Side-chain swaps in a minibinder against the phosphatase SixA

SixA is a bacterial phosphohistidine phosphatase, an enzyme that removes phosphate from histidine side chains. The site in question combines helices and loops around a pocket lined with arginines and histidines. The 69-residue minibinder meets it with two helices and a C-terminal tail. All structures and outcomes here are computer predictions, and none is a measurement of binding.

Target sequence: MKLLLVRHAIAEDTETFNAAGGGSDALRPLTEAGRKKMRKGANRLRTQLSGIDLLASSPLLRARETADIIARAFGEVPVVERTELDYHAPVEVALGWLEQLPGSGTVLVVGHQPHLGLLAGLLLTGAARPLIAFRKGGAALLEFPDRISAGEGVLHWVLTASQLRSLKQD

Starting binder: QAFPKEYPLEGAADEEERRRNLAKVRAEDMALSAKARAGTITPAEQERHHQLTALLRAVYDEMYGKGDP

Each round makes one or two swaps in the parent sequence, meaning the best design so far, and is judged against it.

The first round is S33F, in the binder's first helix, where the serine only grazes the target's Ala26, Leu60 and His88. The variant is predicted to bind far worse and is dropped. The phenylalanine packs against the target's Ala26, Leu27 and Pro59, but binder Arg26 and Asp29 lose their hydrogen bonds to target His88. The ring probably makes room for itself by shifting the helix.

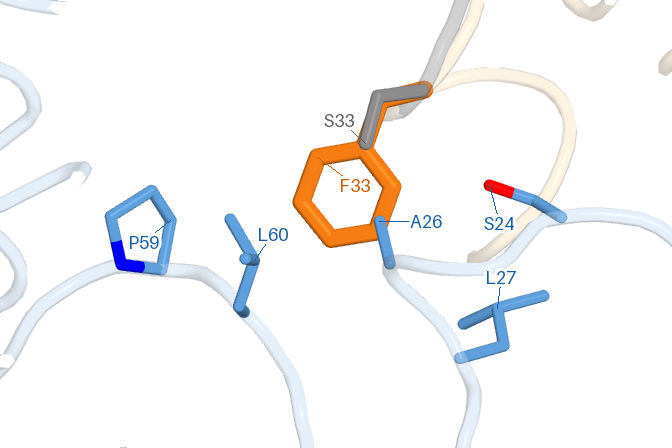
S33F near target Ser24, Ala26, Leu27, Pro59 and Leu60, with the old binder laid onto the new pose, the old side chain gray, the new one orange and target residues blue. Dashes in these pictures mark polar contacts in a single prediction; a bond that most other predictions lack is treated as absent in the text.

R26T, on the same helix, replaces an arginine that hydrogen-bonds to the backbone of the target's His88 and Ala89. It ranks lower, so the arginine stays. Threonine rests against His88 without those bonds, and binder Asp29 stops packing on that histidine. A short, branched side chain seems a poor substitute for arginine's reach.

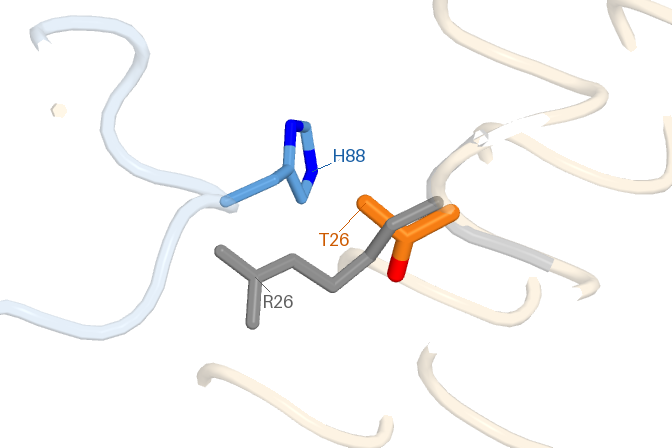
R26T beside target His88, with the old binder laid onto the new pose.

Next come D29L and A36D together. Binder Asp29 hydrogen-bonds to and packs on the target's His88, while Ala36 just brushes the target's Ser24 and Leu27. The pair is expected to be a much weaker binder and is discarded. No reliable pose emerges, so there are no contacts to read. Removing a hydrogen-bond partner or putting a charge near a leucine could each be responsible.

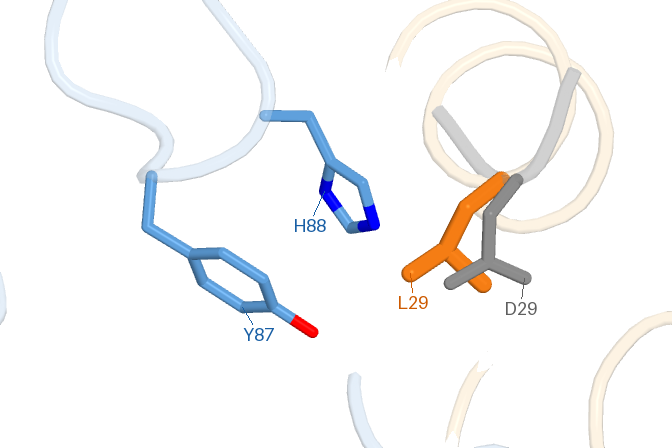
D29L near target Tyr87 and His88, with the variant laid onto the earlier design's pose.

G67Q changes a tail glycine that has no consistent contact with the target. It is predicted to bind better and becomes the parent sequence. The glutamine packs on the target's Gln113 and Pro114, and its backbone hydrogen-bonds to target Arg7. It plausibly fills unused space while making the tail less floppy.

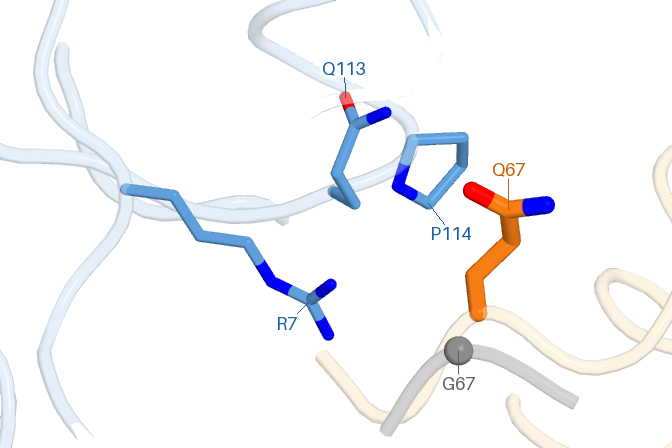
G67Q with target Arg7, Gln113 and Pro114.

L56Q and R57T alter neighbours in the second helix. Leu56 lightly touches the target's His88, and in this parent Arg57 merely lies near the like-charged target Arg28. The variant ranks far lower and is set aside. Gln56 remains marginal, Thr57 finds no steady partner, and binder Gln67 loses its packing on target Gln113. These modest changes do not explain so large a drop.

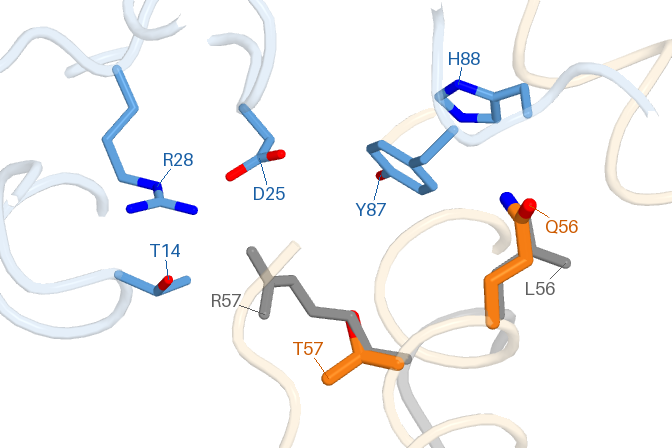
L56Q and R57T with target Thr14, Asp25, Arg28, Tyr87 and His88.

The following round combines H49N and P69I. His49, in the second helix, hydrogen-bonds to and packs on the target's Ser24. The terminal Pro69 packs on target Tyr87, with backbone hydrogen bonds to target His8 and Arg62. This design is expected to be a stronger binder, and both swaps join the parent sequence. Asn49 keeps the bond to Ser24, while Ile69 keeps the proline's contacts and adds a backbone bond to target His112. Freedom from the proline ring may let the chain end settle better, though neither swap is tested alone.

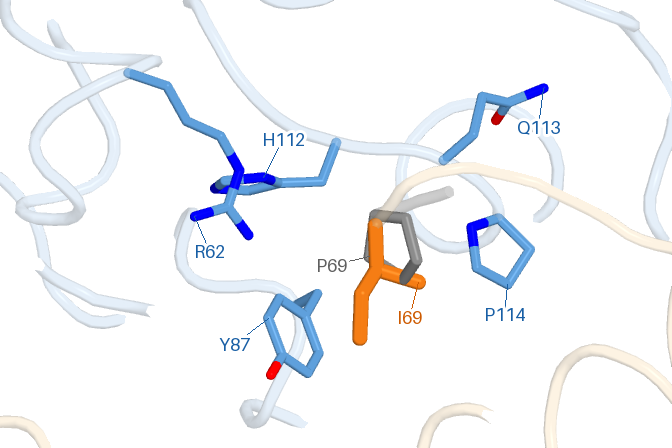
P69I with target Arg62, Tyr87, His112, Gln113 and Pro114.

R57I and Y60I both lie in the second helix. Arg57 now hydrogen-bonds to and packs on the target's Thr14 and forms a salt bridge with target Asp25, still close to Arg28. Tyr60 packs on the target's Tyr87 and Pro114. The ranking hardly moves, and the parent stands. Ile60 covers the same residues as the tyrosine, whereas Ile57 only skims Thr14. Hydrophobic bulk may suffice at 60, and losing the arginine's bonds may be offset by relief from its repulsion with Arg28.

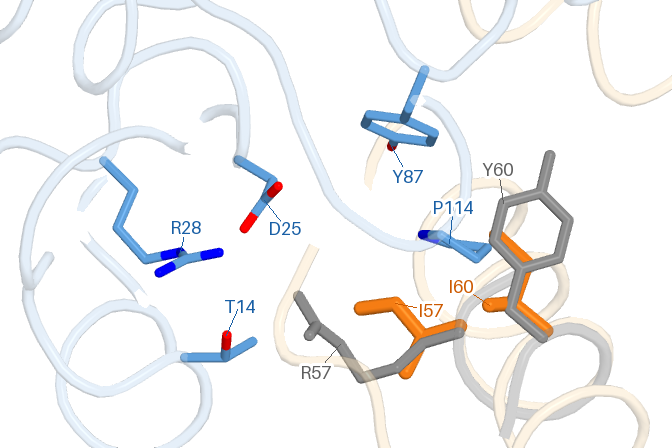
R57I and Y60I with target Thr14, Asp25, Arg28, Tyr87 and Pro114.

T53K replaces a second-helix threonine that packs on the target's Asp25. It is predicted to bind much worse and is not kept. The binder no longer has a dependable pose. Lysine beside aspartate sounds attractive, but the likely reading is that this spot has no room for a long, charged side chain.

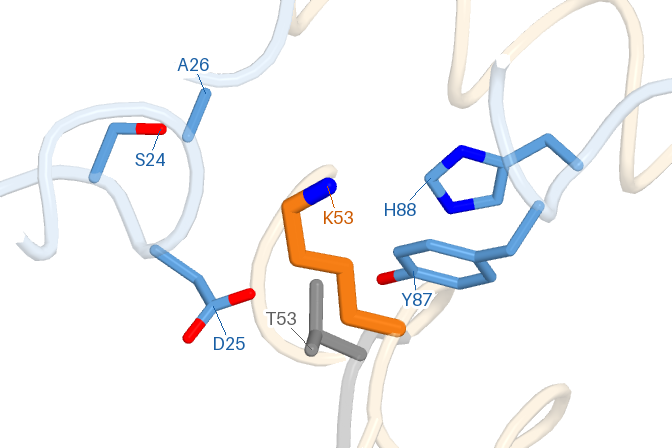
T53K with target Ser24, Asp25, Ala26, Tyr87 and His88.

R26Q and N49L change one residue in each helix. Arg26 at this stage packs on the target's His88, and Asn49 hydrogen-bonds to target Ser24. The variant ranks far lower, leaving the parent unchanged. Its placement on the target is uncertain. Leucine cannot make the side-chain bond to Ser24, and shortening Arg26 was unfavorable earlier, so either swap may contribute.

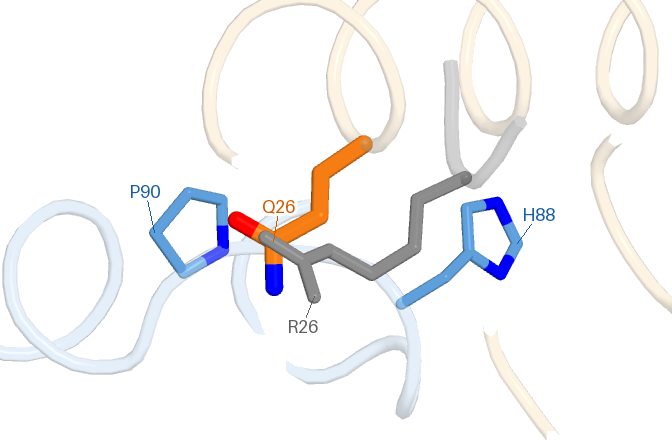
R26Q with target His88 and Pro90.

Then come A36L and I69E. Ala36 sits at the edge of the target's Ser24 and Leu27, while Ile69 packs on target Tyr87 and bonds through its backbone to His8, Arg62 and His112 in the pocket. The result is expected to be a far weaker binder and is dropped. Leu36 packs on Ser24, but Glu69 holds no steady contact, and binder Met30 slips off the target's Thr83 and Asp86. The glutamate may dislodge the tail despite the pocket's positive charge, or the leucine may shift the whole binder.

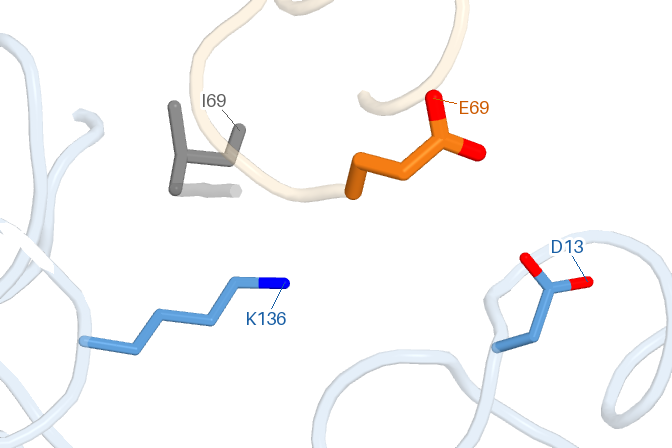
I69E with target Asp13 and Lys136, the old binder laid onto the new pose.

R57E and I69A remove the arginine that engages the target's Thr14 and Asp25 and trim the isoleucine on target Tyr87. Predicted binding is much worse, and neither swap is retained. Ala69 preserves the isoleucine's contacts, but Glu57 faces Asp25 with the same charge, and binder Tyr60 and Tyr64 lose target Pro114 and Pro130, respectively. Repulsion that displaces the second helix is a reasonable guess, though the alanine may share the blame.

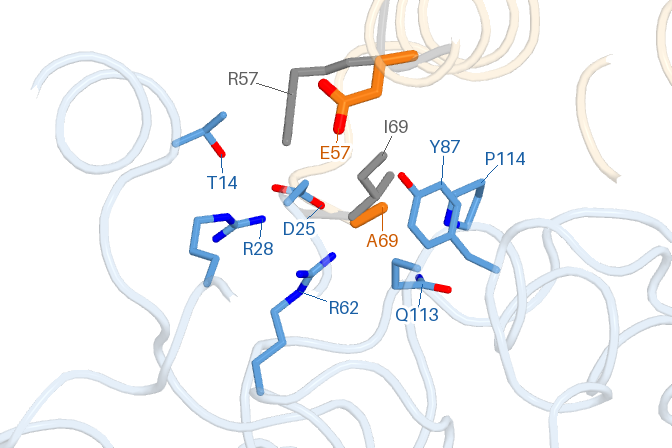
R57E and I69A with target Thr14, Asp25, Arg28, Arg62, Tyr87, Gln113 and Pro114.

D68Y changes a tail aspartate that forms salt bridges with the target's Arg28 and Lys136 and a backbone hydrogen bond to target Arg7. It ranks about level, so the aspartate stays. Tyrosine keeps the backbone bond and packs on the target's Gln113 and Pro114, while binder Gln67 loses Pro114. New packing appears to roughly repay the lost charge pairing.

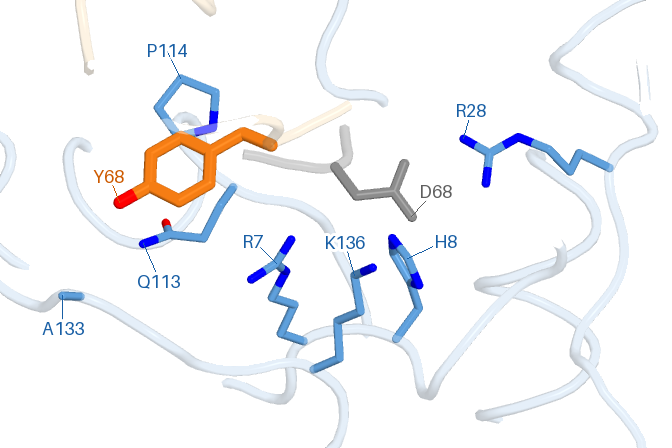
D68Y with target Arg7, His8, Arg28, Gln113, Pro114, Ala133 and Lys136.

Y64L and I69V shrink two side chains. Tyr64, in the second helix, lies across the target's Pro114, Leu118 and Pro130, and Ile69 sits on target Tyr87 with its backbone in the pocket. The pair is predicted to bind worse and is not adopted. Val69 retains the isoleucine's contacts, while Leu64 no longer reaches Leu118. Poorer coverage of that hydrophobic patch could be the cause, although the swaps are not separated.

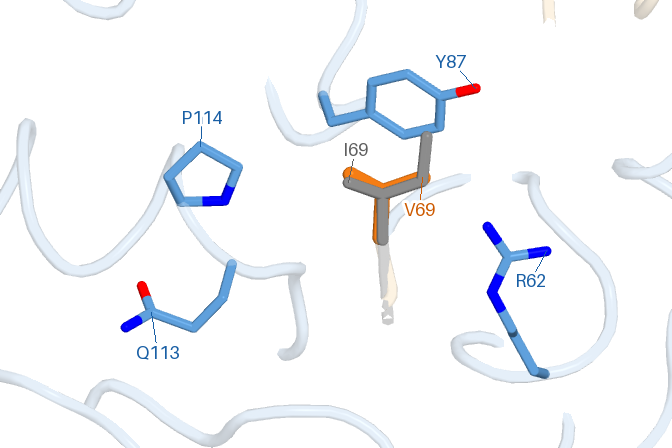
I69V with target Arg62, Tyr87, Gln113 and Pro114.

D29K and R57Q replace the binder's hydrogen-bond partners for target His88 and Thr14, the latter also paired with target Asp25. This variant ranks far lower and is discarded. It yields no trustworthy pose. Since the arginine has already been replaced without an overall penalty, suspicion falls more on the charge reversal at 29, without being conclusive.

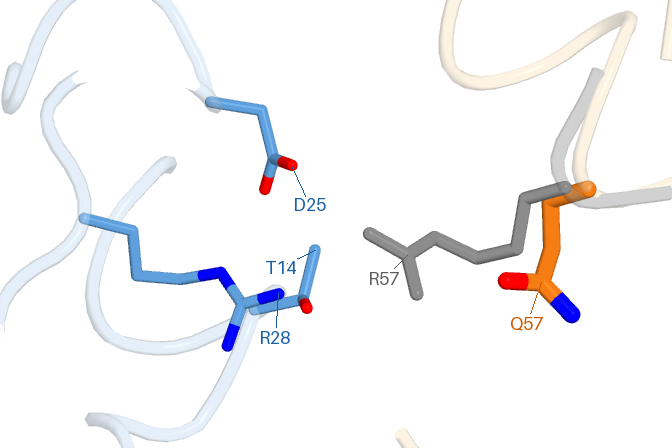
R57Q with target Thr14, Asp25 and Arg28, the variant laid onto the earlier design's pose.

M30T comes with I69T. Met30, in the first helix, spans the target's Thr83, Asp86 and His88, and Ile69 holds the chain end against target Tyr87. The design is expected to be a weaker binder, and the parent remains. Thr69 keeps the existing contacts, but Thr30 reaches only Thr83, and binder Asp29 and Arg37 lose packing on target His88 and Pro59, respectively. The methionine's length may help seat this helix, though a cost from the more polar terminus cannot be excluded.

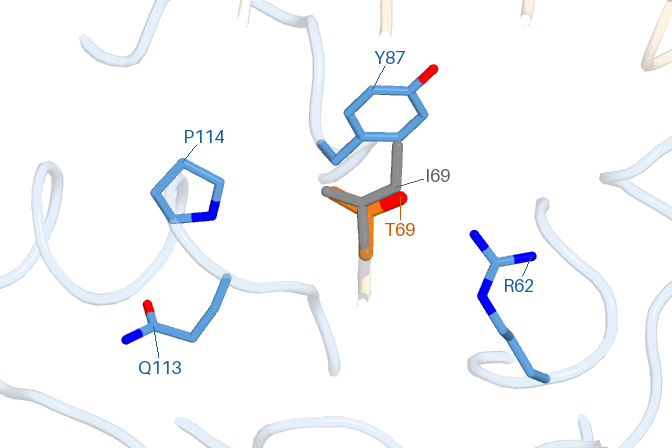
I69T with target Arg62, Tyr87, Gln113 and Pro114.

R57Y changes only the arginine that binds the target's Thr14 and Asp25 beside Arg28. Predicted binding is essentially unchanged, and the arginine is kept. Tyrosine hydrogen-bonds to the target's Asp25, Arg28 and Arg62, while binder Asp68 loses its salt bridge to Arg28. A neutral hydroxyl can partner either charge, so this looks like an even trade of polar contacts.

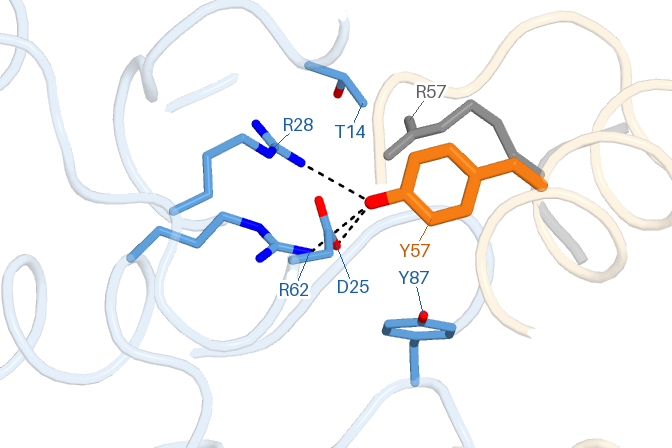
R57Y with target Thr14, Asp25, Arg28, Arg62 and Tyr87.

L56F enlarges the leucine that grazes the target's His88. It ranks lower and is dropped. The phenylalanine packs on target Tyr87, but binder Tyr60 loses that same partner and binder Arg57 stops packing on target Thr14. The new ring seems to compete with a contact the helix already had.

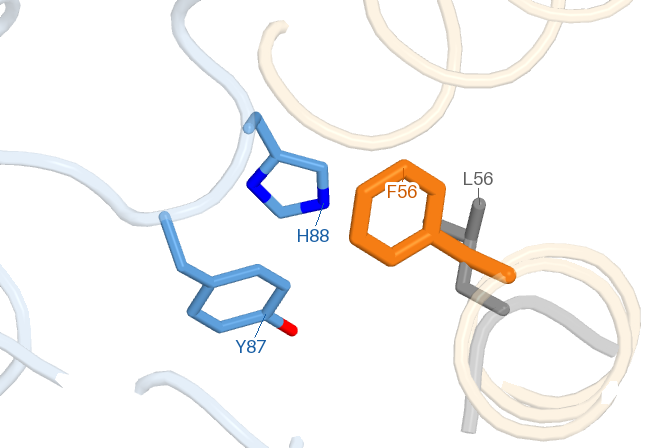
L56F with target Tyr87 and His88.

D29N takes the charge off the aspartate that hydrogen-bonds to and packs on the target's His88. It is predicted to bind about as well, and the parent stands. Asparagine preserves both interactions, suggesting that size and hydrogen bonding matter more here than negative charge.

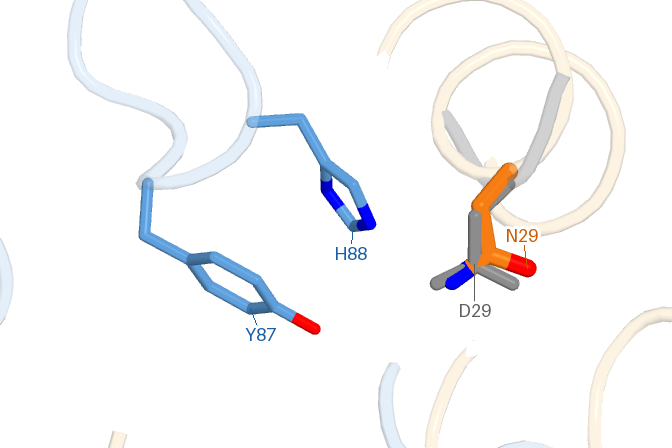
D29N with target Tyr87 and His88.

The best design overall carries G67Q, H49N and P69I. It is predicted to bind far better than the starting sequence, with a confidently modelled interface.

Final binder: QAFPKEYPLEGAADEEERRRNLAKVRAEDMALSAKARAGTITPAEQERNHQLTALLRAVYDEMYGKQDI

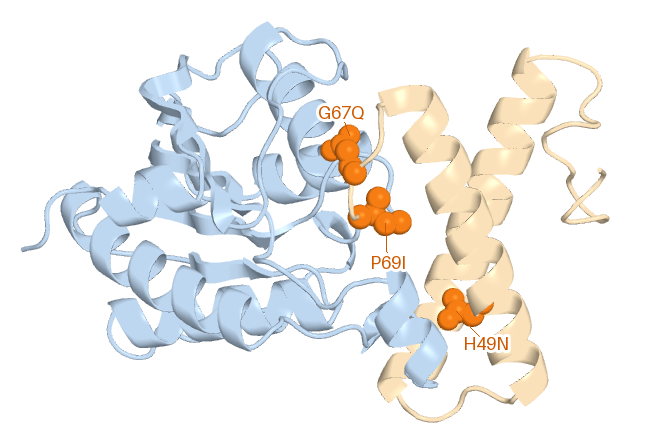
The final complex, with the target pale blue, the binder pale orange and side chains that differ from the start as orange spheres.

For this target, the predictions favor a binder whose tail sits in the basic pocket, its backbone bonding to the target's Arg7, His8, Arg62 and His112. Glutamine is preferred to glycine at binder position 67. Isoleucine at 69 belongs to the best design, though every change there comes with a second swap. Position 68 accepts either aspartate's salt bridges or tyrosine's packing.

On the first helix, the favored arrangement surrounds target His88 with a long arginine at 26, a compact hydrogen-bonding aspartate or asparagine at 29, and probably methionine at 30. On the second, it pairs a polar residue at 49 with target Ser24, a small threonine at 53 with target Asp25, and hydrophobic bulk at 60 and 64 with the target's Tyr87, Pro114, Leu118 and Pro130. Position 57 takes arginine or tyrosine, and isoleucine in combination with Ile60.

The predictions argue against phenylalanine at 33 or 56, where new packing comes at the expense of existing contacts, and against lysine at 53. More tentatively, they disfavor leucine or lysine at 29 and glutamate at 57 or 69.